# Replacements in a nanobody against a bacterial plasmid stabilization protein

The target is a bacterial plasmid stabilization protein: MKIVFLESSAPDVAWFRFYYQSVFPDGARRAGLQFKALQTTLAANPYAGHPSDTGRDVRELFIPRTPFTLIYRVTPQQIEVLRLWDTRRGDTF

Starting nanobody, numbered sequentially rather than by an antibody scheme: QVQLVESGGGSVQAGGSLRLSCAASGRSLRFYDMAWFRQAPGKERENVAVINWNGGRTYYAESVKGRFTISRDNAKNTVYLQMNSLKPEDTAVYYCAALFIGLTITTDESDYDYWGQGTQVTVSS

Predicted starting complex, target first:
């Protein structure tokens, strides 16, 4: 199933890149591999994440060994990523 | 899926210039780091240049530094390689490549998700 990053995730993506470029550059290679593997898993198994407390039909899938979680939903046509959330910022997004 | 199509290749005499273009379709390039690679006959494919998603960071192989310039125009969904002071050693097939949400500048071809078919550049003496 196709994965689409919605405009709502754009600031999160910018922070995700900044984090690995400036805050934890030593982790950038591993995080990149984890992120690619996670997208492959999610595309094959759209319900791999667990239901989110933040809304109906919203699911969460943690990126292993990073502080980041995909916040997404499944539609009949595609997987829609709403946020790429740094869990250390708290629950508000 | 991103589809990448290179253009602007051709034959030129040493010292000349060419501008390669890489047009993307299917998705906006705004989330992608972009790179140019080249492969001469009988040689391994090598990185030439990298530009990150917003154009704020670039990398050039030592062999092209000062002669080649990578740029992007996200409004046109296109990446460019301006090649000046061309040498016979620059003769190769040039490939455009895209990396979805790259976390660091990378010259490793195995990191790139999508590739164009390539365009031939021939530099004669």
């Amino acid at each position: 199933m196709k994965i689409v990053f919605l405009e709502s995730s754009a600031p999160d993506v910018a922070w995700f890149r900044f984090y690995y470029q400036s805050v934890f550059p030593d982790g950038a290679r591993r995080a990149g591999l984890q992120f690619k593997a996670l997208q492959t898993t999610l595309a094959a198994n759209p319900y791999a994440g667990h239901p989110s407390d933040t809304g109906r039909d919203v699911r969460e899938l943690f990126i292993p060994r990073t502080p980041f979680t995909l916040i997404y939903r499944v539609t009949p046509q595609q997987i829609e990523v709403l946020r790429l959330w740094d869990t250390r910022r708290g629950d508000t997004f | 899926q991103v589809q990448l199509v290179e253009s602007g290749g051709g034959s030129v005499q040493a010292g000349g210039s060419l501008r390669l273009s890489c047009a993307a379709s299917g998705r906006s390039l705004r989330f992608y780091d972009m790179a140019w690679f080249r492969q001469a006959p009988g040689k391994e494919r090598e990185n030439v240049a990298v530009i990150n998603w917003n154009g704020g960071r670039t990398y050039y192989a030592e062999s092209v530094k000062g002669r080649f310039t990578i740029s992007r125009d996200n409004a046109k969904n296109t990446v460019y390689l301006q090649m000046n002071s061309l040498k016979p050693e620059d003769t190769a097939v040039y490939y455009c490549a895209a990396l979805f949400i790259g976390l660091t500048i990378t010259t490793d071809e195995s990191d790139y998700d999508y590739w164009g078919q390539g365009t031939q550049v021939t530099v004669s003496s």

All structures and binding outcomes here are computed predictions, not laboratory measurements.

## Tyr112Thr

Tyr112, in the binder's CDR3, only grazes target Lys36. Replacing it with threonine is predicted to be helpful, and this variant becomes the baseline.

Thr112 makes no lasting target contact, but the pose shifts. Binder Arg27 gains packing against target Val4 and a hydrogen bond to the Phe5 backbone, binder Phe31 meets target Glu7, and binder Phe100 leaves target Phe5 and Gln39. The benefit probably comes from this reseating.

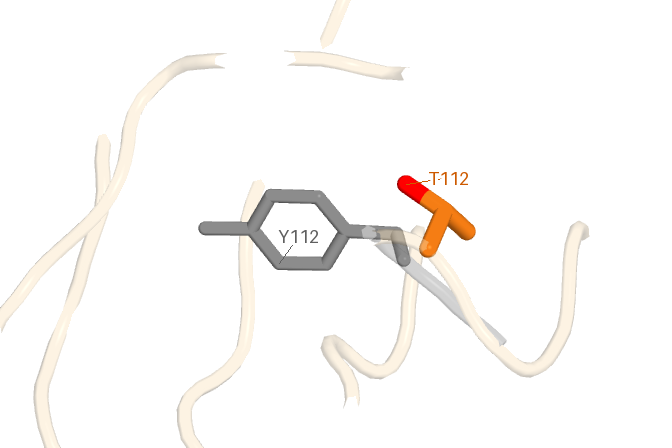
Tyr112Thr, with the old binder overlaid on the new pose, the old side chain gray and the new one orange; target residues, otherwise blue, are too distant to appear. In every panel, a dashed line is a polar contact in that particular model; the discussion ignores those that don't recur across predictions.

## Asp113Thr

The backbone of binder Asp113, in CDR3, hydrogen-bonds to target Lys2. With threonine there, predicted binding is reduced, so aspartate stays.

Thr113 only brushes target Lys2 and Ile3, and binder Phe31 loses contact with target Val13. A negative charge may help hold this end of the loop near the lysine.

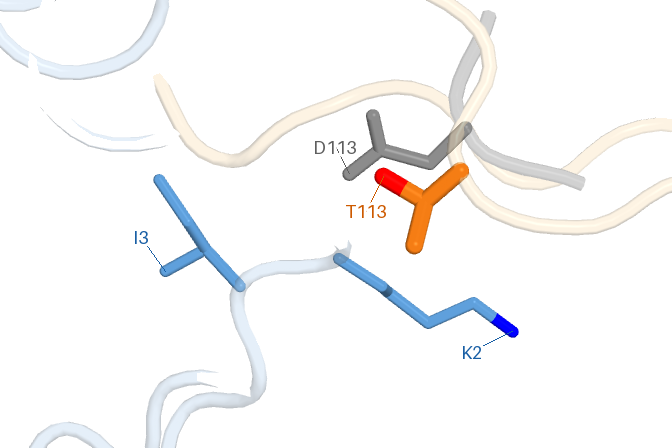
Asp113Thr beside target Lys2 and Ile3.

## Gly102Ile and Tyr114Val

In CDR3, the Gly102 backbone hydrogen-bonds to target Arg17, while Tyr114 rests against target Lys2. Changing them to isoleucine and valine is predicted to be very harmful, and the pair is dropped.

Ile102 makes only glancing contact with target Arg17 and Lys36, and Val114 has no steady partner. Binder Ile101 gains packing on target Val13 and Phe16, but binder Arg27, Phe31 and Phe100 each lose a contact. This variant alone cannot separate the two replacements.

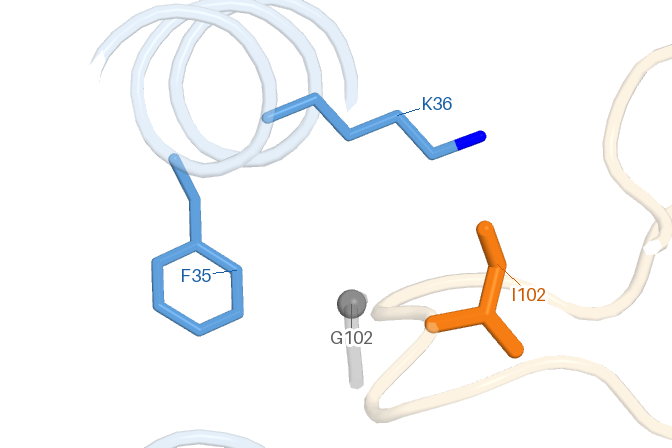
Gly102Ile with target Phe35 and Lys36.

## Asp33Gln and Gly102Asp

Binder Asp33, in CDR1, lightly touches target Arg17, the partner of the binder's Gly102 backbone. With glutamine at 33 and aspartate at 102, predicted binding falls sharply, and neither is kept.

No reliable pose emerges, so contacts cannot explain the loss. Moving the acid from one loop to another may fail because CDR3 needs its glycine.

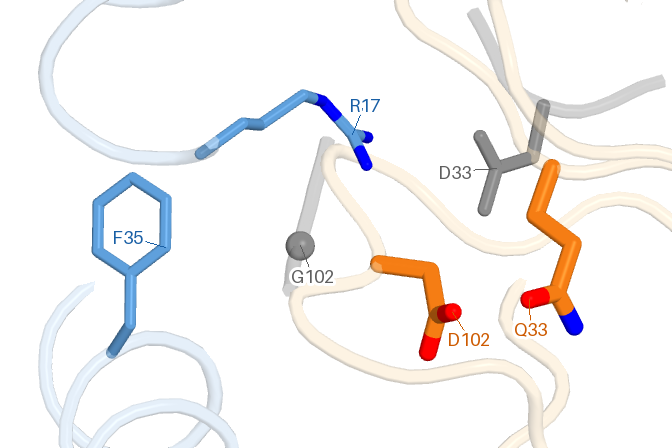
Gly102Asp and Asp33Gln with target Arg17 and Phe35.

## Leu103Phe

Leu103 of CDR3 sits among the target's helical residues Phe16, Arg17, Tyr20, Ala31 and Gly32. Phenylalanine here is predicted to be very harmful, leaving the baseline as it is.

The variant cannot be placed on the target with confidence. A plausible reading is that this enclosed site lacks room for a rigid ring.

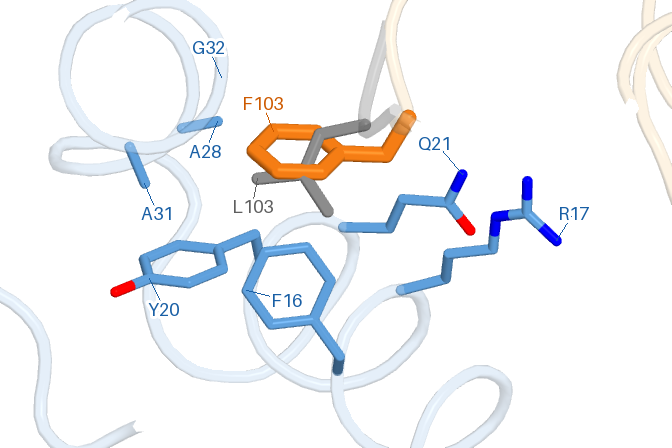
Leu103Phe among target Phe16, Arg17, Tyr20, Gln21, Ala28, Ala31 and Gly32.

## Ile101Leu

Ile101 of CDR3 contacts target Phe5 and hydrogen-bonds through its backbone to target Gln39. Swapping in leucine greatly reduces predicted binding, and isoleucine remains.

There is no dependable pose to inspect. Since the two side chains are isomers, shape is the likely issue: isoleucine branches at the beta carbon, which affects both packing and backbone preference.

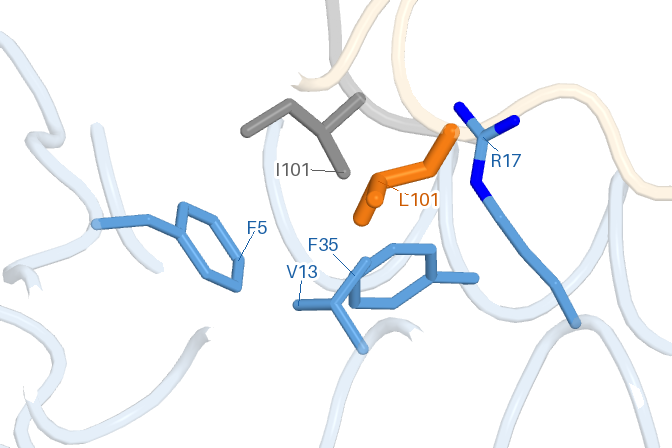
Ile101Leu with target Phe5, Val13, Arg17 and Phe35.

## Asp111Glu

Asp111 of CDR3 forms a salt bridge with target Lys36. Lengthening it to glutamate is predicted to do considerable harm, so the variant is set aside.

The modelled pose is again uncertain. Glutamate preserves the charge, which suggests that the reach or flexibility of the acid matters too.

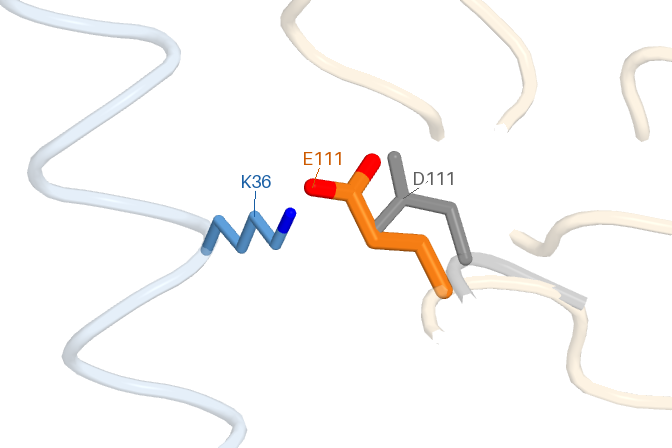
Asp111Glu near target Lys36, with the variant overlaid on the earlier pose.

## Tyr114Val

Binder Tyr114, which lies against target Lys2, now becomes valine with no accompanying replacement. Predicted binding is greatly improved, making this the new baseline.

Val114 keeps the contact with target Lys2, and binder framework residue Val2 joins it. Binder Arg27 moves its hydrogen bond from the backbone of target Phe5 to that of Ile3, and binder Phe100 regains target Gln39, although the bond from binder Gly102 to target Arg17 is lost. The smaller side chain may let the nanobody settle closer to the target's first strand. The result also implicates Gly102Ile, alone or in combination, in the earlier pair's loss.

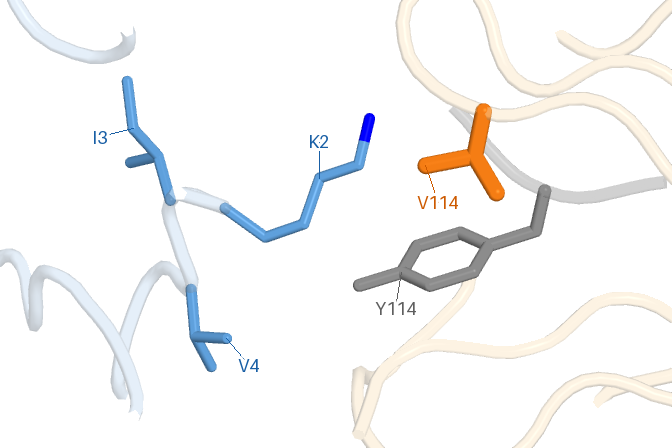
Tyr114Val beside target Lys2, Ile3 and Val4.

## Phe31Val

Phe31 of CDR1 covers target Phe5, Ala10 and Val13, and its backbone hydrogen-bonds to target Arg17. Valine in its place is predicted to be very harmful and is not adopted.

Val31 retains all of these except target Phe5, while binder Val2 and Val114 both lose target Lys2. Valine is probably too short to span the hydrophobic patch.

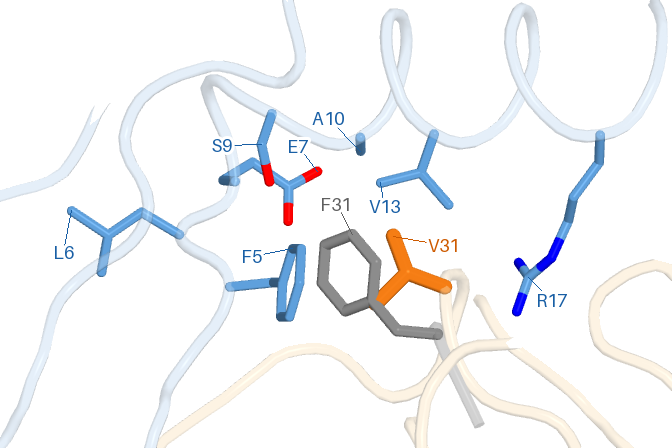
Phe31Val with target residues including Phe5, Ala10, Val13 and Arg17.

## Phe31Met

Methionine next replaces the same binder ring over target Phe5, Ala10 and Val13. Predicted binding is reduced, and the baseline keeps phenylalanine.

Met31 reaches all three residues and keeps the backbone bond, but binder Val2, Arg27 and Phe100 each give up a contact. The milder loss than with valine suggests that reach helps, while a flat aromatic ring fits better still.

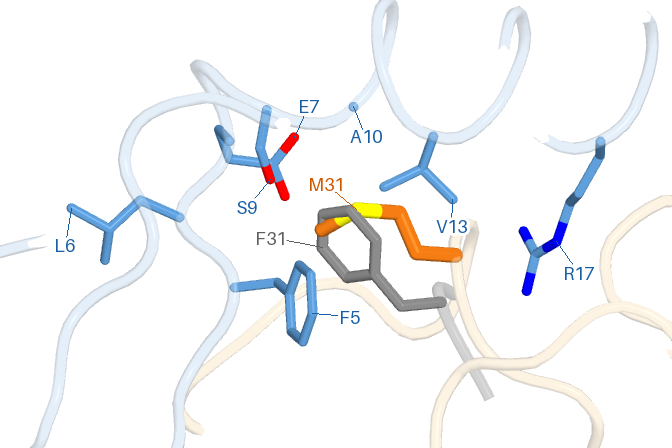
Phe31Met with target residues including Phe5, Ala10, Val13 and Arg17.

## Arg27Ser

Arg27 of CDR1 lies along target Val4 and hydrogen-bonds to the backbone of target Ile3. Shortening it to serine brings a large drop in predicted binding, so arginine is retained.

Ser27 merely skims target Val4 and Phe5. Binder Val2, Asp113 and Val114 lose interactions with target Lys2, though binder Gln1 picks up target Lys2 and Gln78. Arginine's length and hydrogen-bond donors seem to secure this edge of the interface.

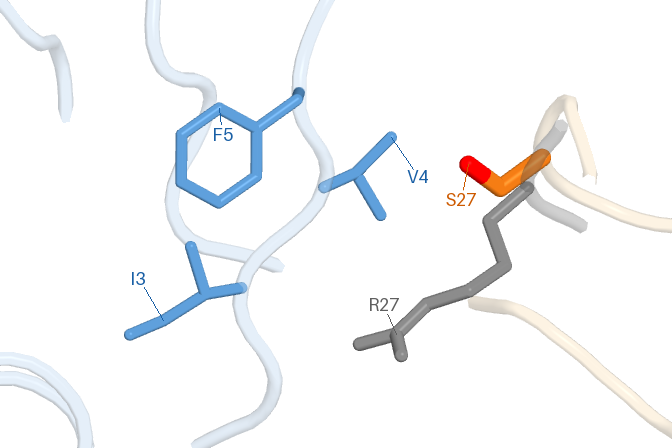
Arg27Ser alongside target Ile3, Val4 and Phe5.

## Ile101Val and Asp111Lys

In this baseline, binder Ile101 contacts target Phe5 and Phe35 and bonds through its backbone to Gln39, while binder Asp111 pairs with target Lys36. Valine and lysine at these positions are together predicted to be very harmful, and both are discarded.

Val101 keeps the same partners. Lys111 still touches target Lys36, but like charges replace the salt bridge. Charge reversal is the natural suspect, although the smaller side chain at 101 may contribute.

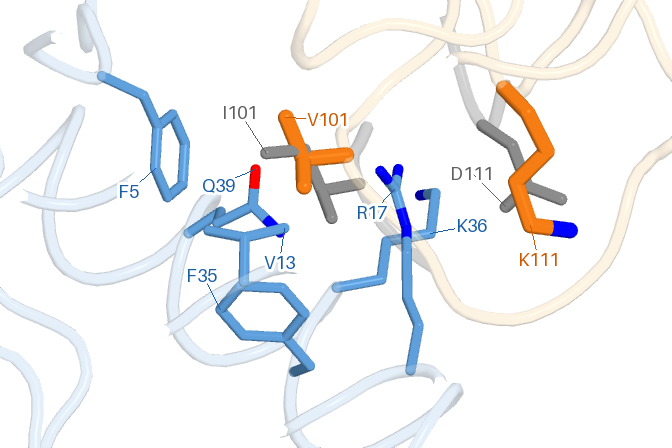
Ile101Val and Asp111Lys with target residues including Phe5, Phe35, Lys36 and Gln39.

## Gly102Gln

Binder Gly102 now has only marginal contact with target Arg17. Introducing glutamine strongly reduces predicted binding, and glycine stays.

Gln102 is just as marginal a partner. Elsewhere, binder Asp33 gains a salt bridge to target Arg17, while binder Val2 and Arg27 lose their holds on target Lys2 and Ile3. Local contacts do not explain the loss, but all three variants at 102 are consistent with a loop shape that needs glycine.

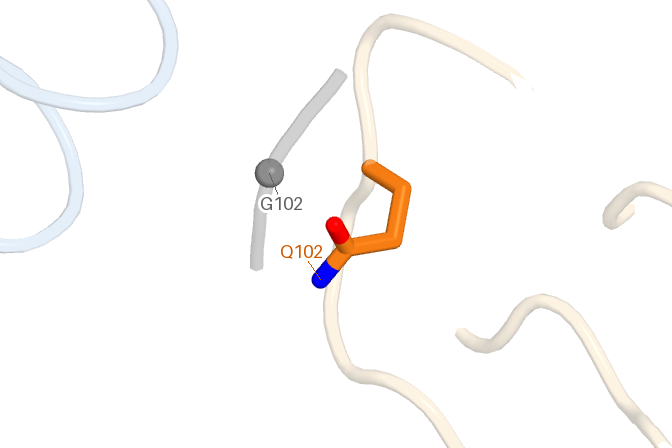
Gly102Gln, with no target residue near enough to be drawn.

## Phe100Leu and Leu103Thr

In CDR3, Phe100 lies against target Lys36, Gln39 and Thr40, and Leu103 against target Phe16, Arg17, Tyr20, Ala28, Ala31 and Gly32. Leucine at 100 with threonine at 103 improves predicted binding, and both enter the baseline.

Leu100 keeps target Lys36 and Gln39. Thr103 keeps every neighbor except target Arg17 and adds a hydrogen bond to the backbone of target Ala28, while binder Trp53 gains target Ala14. A compact residue that both packs and hydrogen-bonds may suit this site, but neither replacement is tested alone.

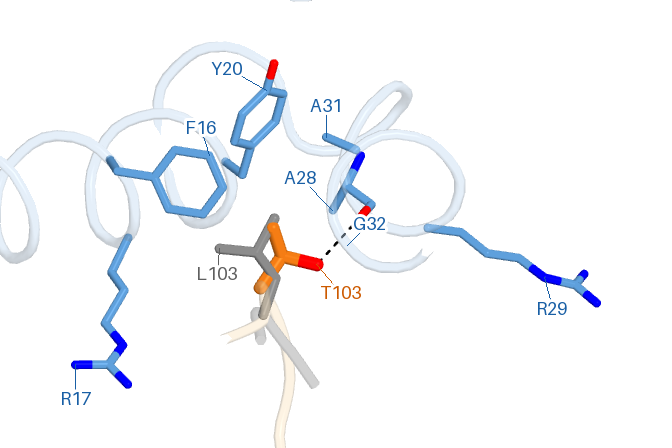
Leu103Thr among target Phe16, Arg17, Tyr20, Ala28, Arg29, Ala31 and Gly32.

## Tyr32Phe and Asp113Leu

Tyr32 of CDR1 lightly contacts target Ile3, Phe5 and Arg17, and binder Asp113 now holds target Lys2 by both a salt bridge and a backbone hydrogen bond. Substituting phenylalanine and leucine is predicted to be highly harmful, so the baseline stands.

No trustworthy pose results. Losing the acid would fit the Asp113Thr outcome, but the missing tyrosine hydroxyl could also matter.

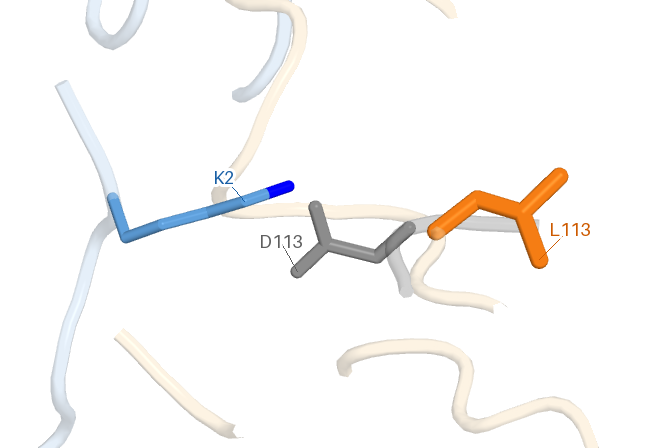
Asp113Leu near target Lys2, with the variant overlaid on the earlier pose.

## Leu100Asn

Binder Leu100 leans on target Lys36 and Gln39. With asparagine, predicted binding is much reduced, and leucine is kept.

Asn100 finds no stable contact, and binder Val2 and Arg27 lose target Lys2 and Ile3. Lysine and glutamine have polar tips but hydrocarbon stems, which probably explains why leucine and phenylalanine pack here and asparagine does not.

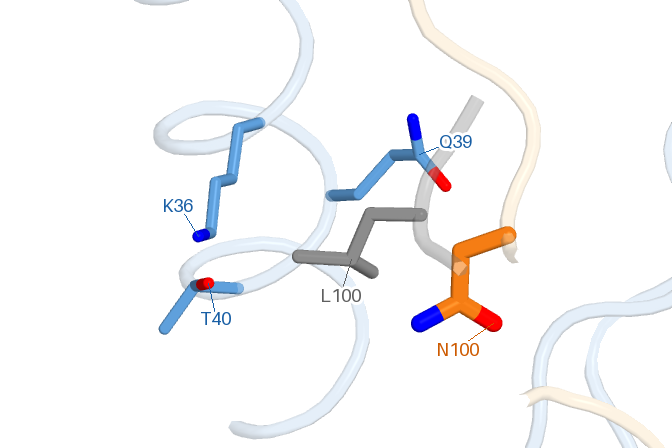
Leu100Asn with target Lys36, Gln39 and Thr40.

## Ser28Arg and Ile101Phe

Ser28 of CDR1 just reaches target Glu7, while binder Ile101 sits against target Phe5 and Phe35 with its backbone bonded to Gln39. Arginine at 28 with phenylalanine at 101 is predicted to be very harmful, and neither is carried forward.

The pose is too uncertain to interpret. Crowding at 101 would agree with the sensitivity seen for Ile101Leu, but an effect of Arg28 cannot be excluded.

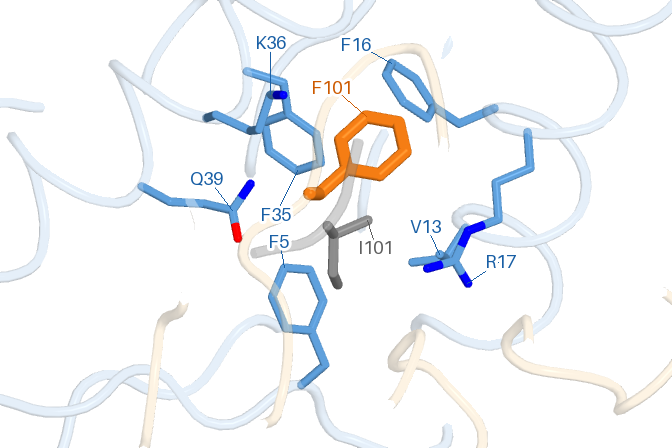
Ile101Phe overlaid on the earlier pose, with target residues including Phe5, Phe35 and Gln39.

## The design with Phe100Leu, Leu103Thr, Tyr112Thr and Tyr114Val

The best design carries these four CDR3 replacements. Its predicted binding is greatly improved over the start, and its interface is modelled with confidence.

Final sequence: QVQLVESGGGSVQAGGSLRLSCAASGRSLRFYDMAWFRQAPGKERENVAVINWNGGRTYYAESVKGRFTISRDNAKNTVYLQMNSLKPEDTAVYYCAALLIGTTITTDESDTDVWGQGTQVTVSS

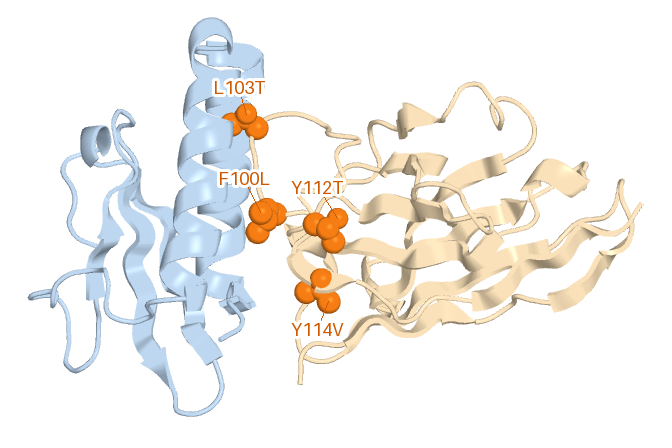
The whole final complex, with the target pale blue, the binder pale orange and side chains that differ from the start as orange spheres.

## What this target wants from a binder

The predictions favor a closely fitted hydrophobic center: an aromatic ring at binder position 31 over target Phe5, Ala10 and Val13, and isoleucine at 101 against target Phe5 and Phe35. Around it they favor glycine at 102, a nonpolar residue at 100 along target Lys36 and Gln39, and a modestly sized one at 103, where threonine can bond to the backbone of target Ala28.

At the rim, they favor binder Arg27 along the target's first strand, Asp111 beside target Lys36 and Asp113 beside target Lys2. The final model also pairs binder Arg30 with target Glu7 and binder Asp33 with target Arg17, and lays binder Trp53 on target Ala14 and Arg17, though no variant isolates these. At binder positions 112 and 114, threonine and valine are preferred to tyrosine, apparently for how they let the rest of the nanobody sit.

The predictions argue against shrinking binder residues 27 or 31, adding a side chain at 102, putting a ring at 103 or a small polar residue at 100, and removing the acids facing the target's lysines. Even Ile101Leu and Asp111Glu are strongly disfavored, so shape and reach appear to matter as well as chemical class.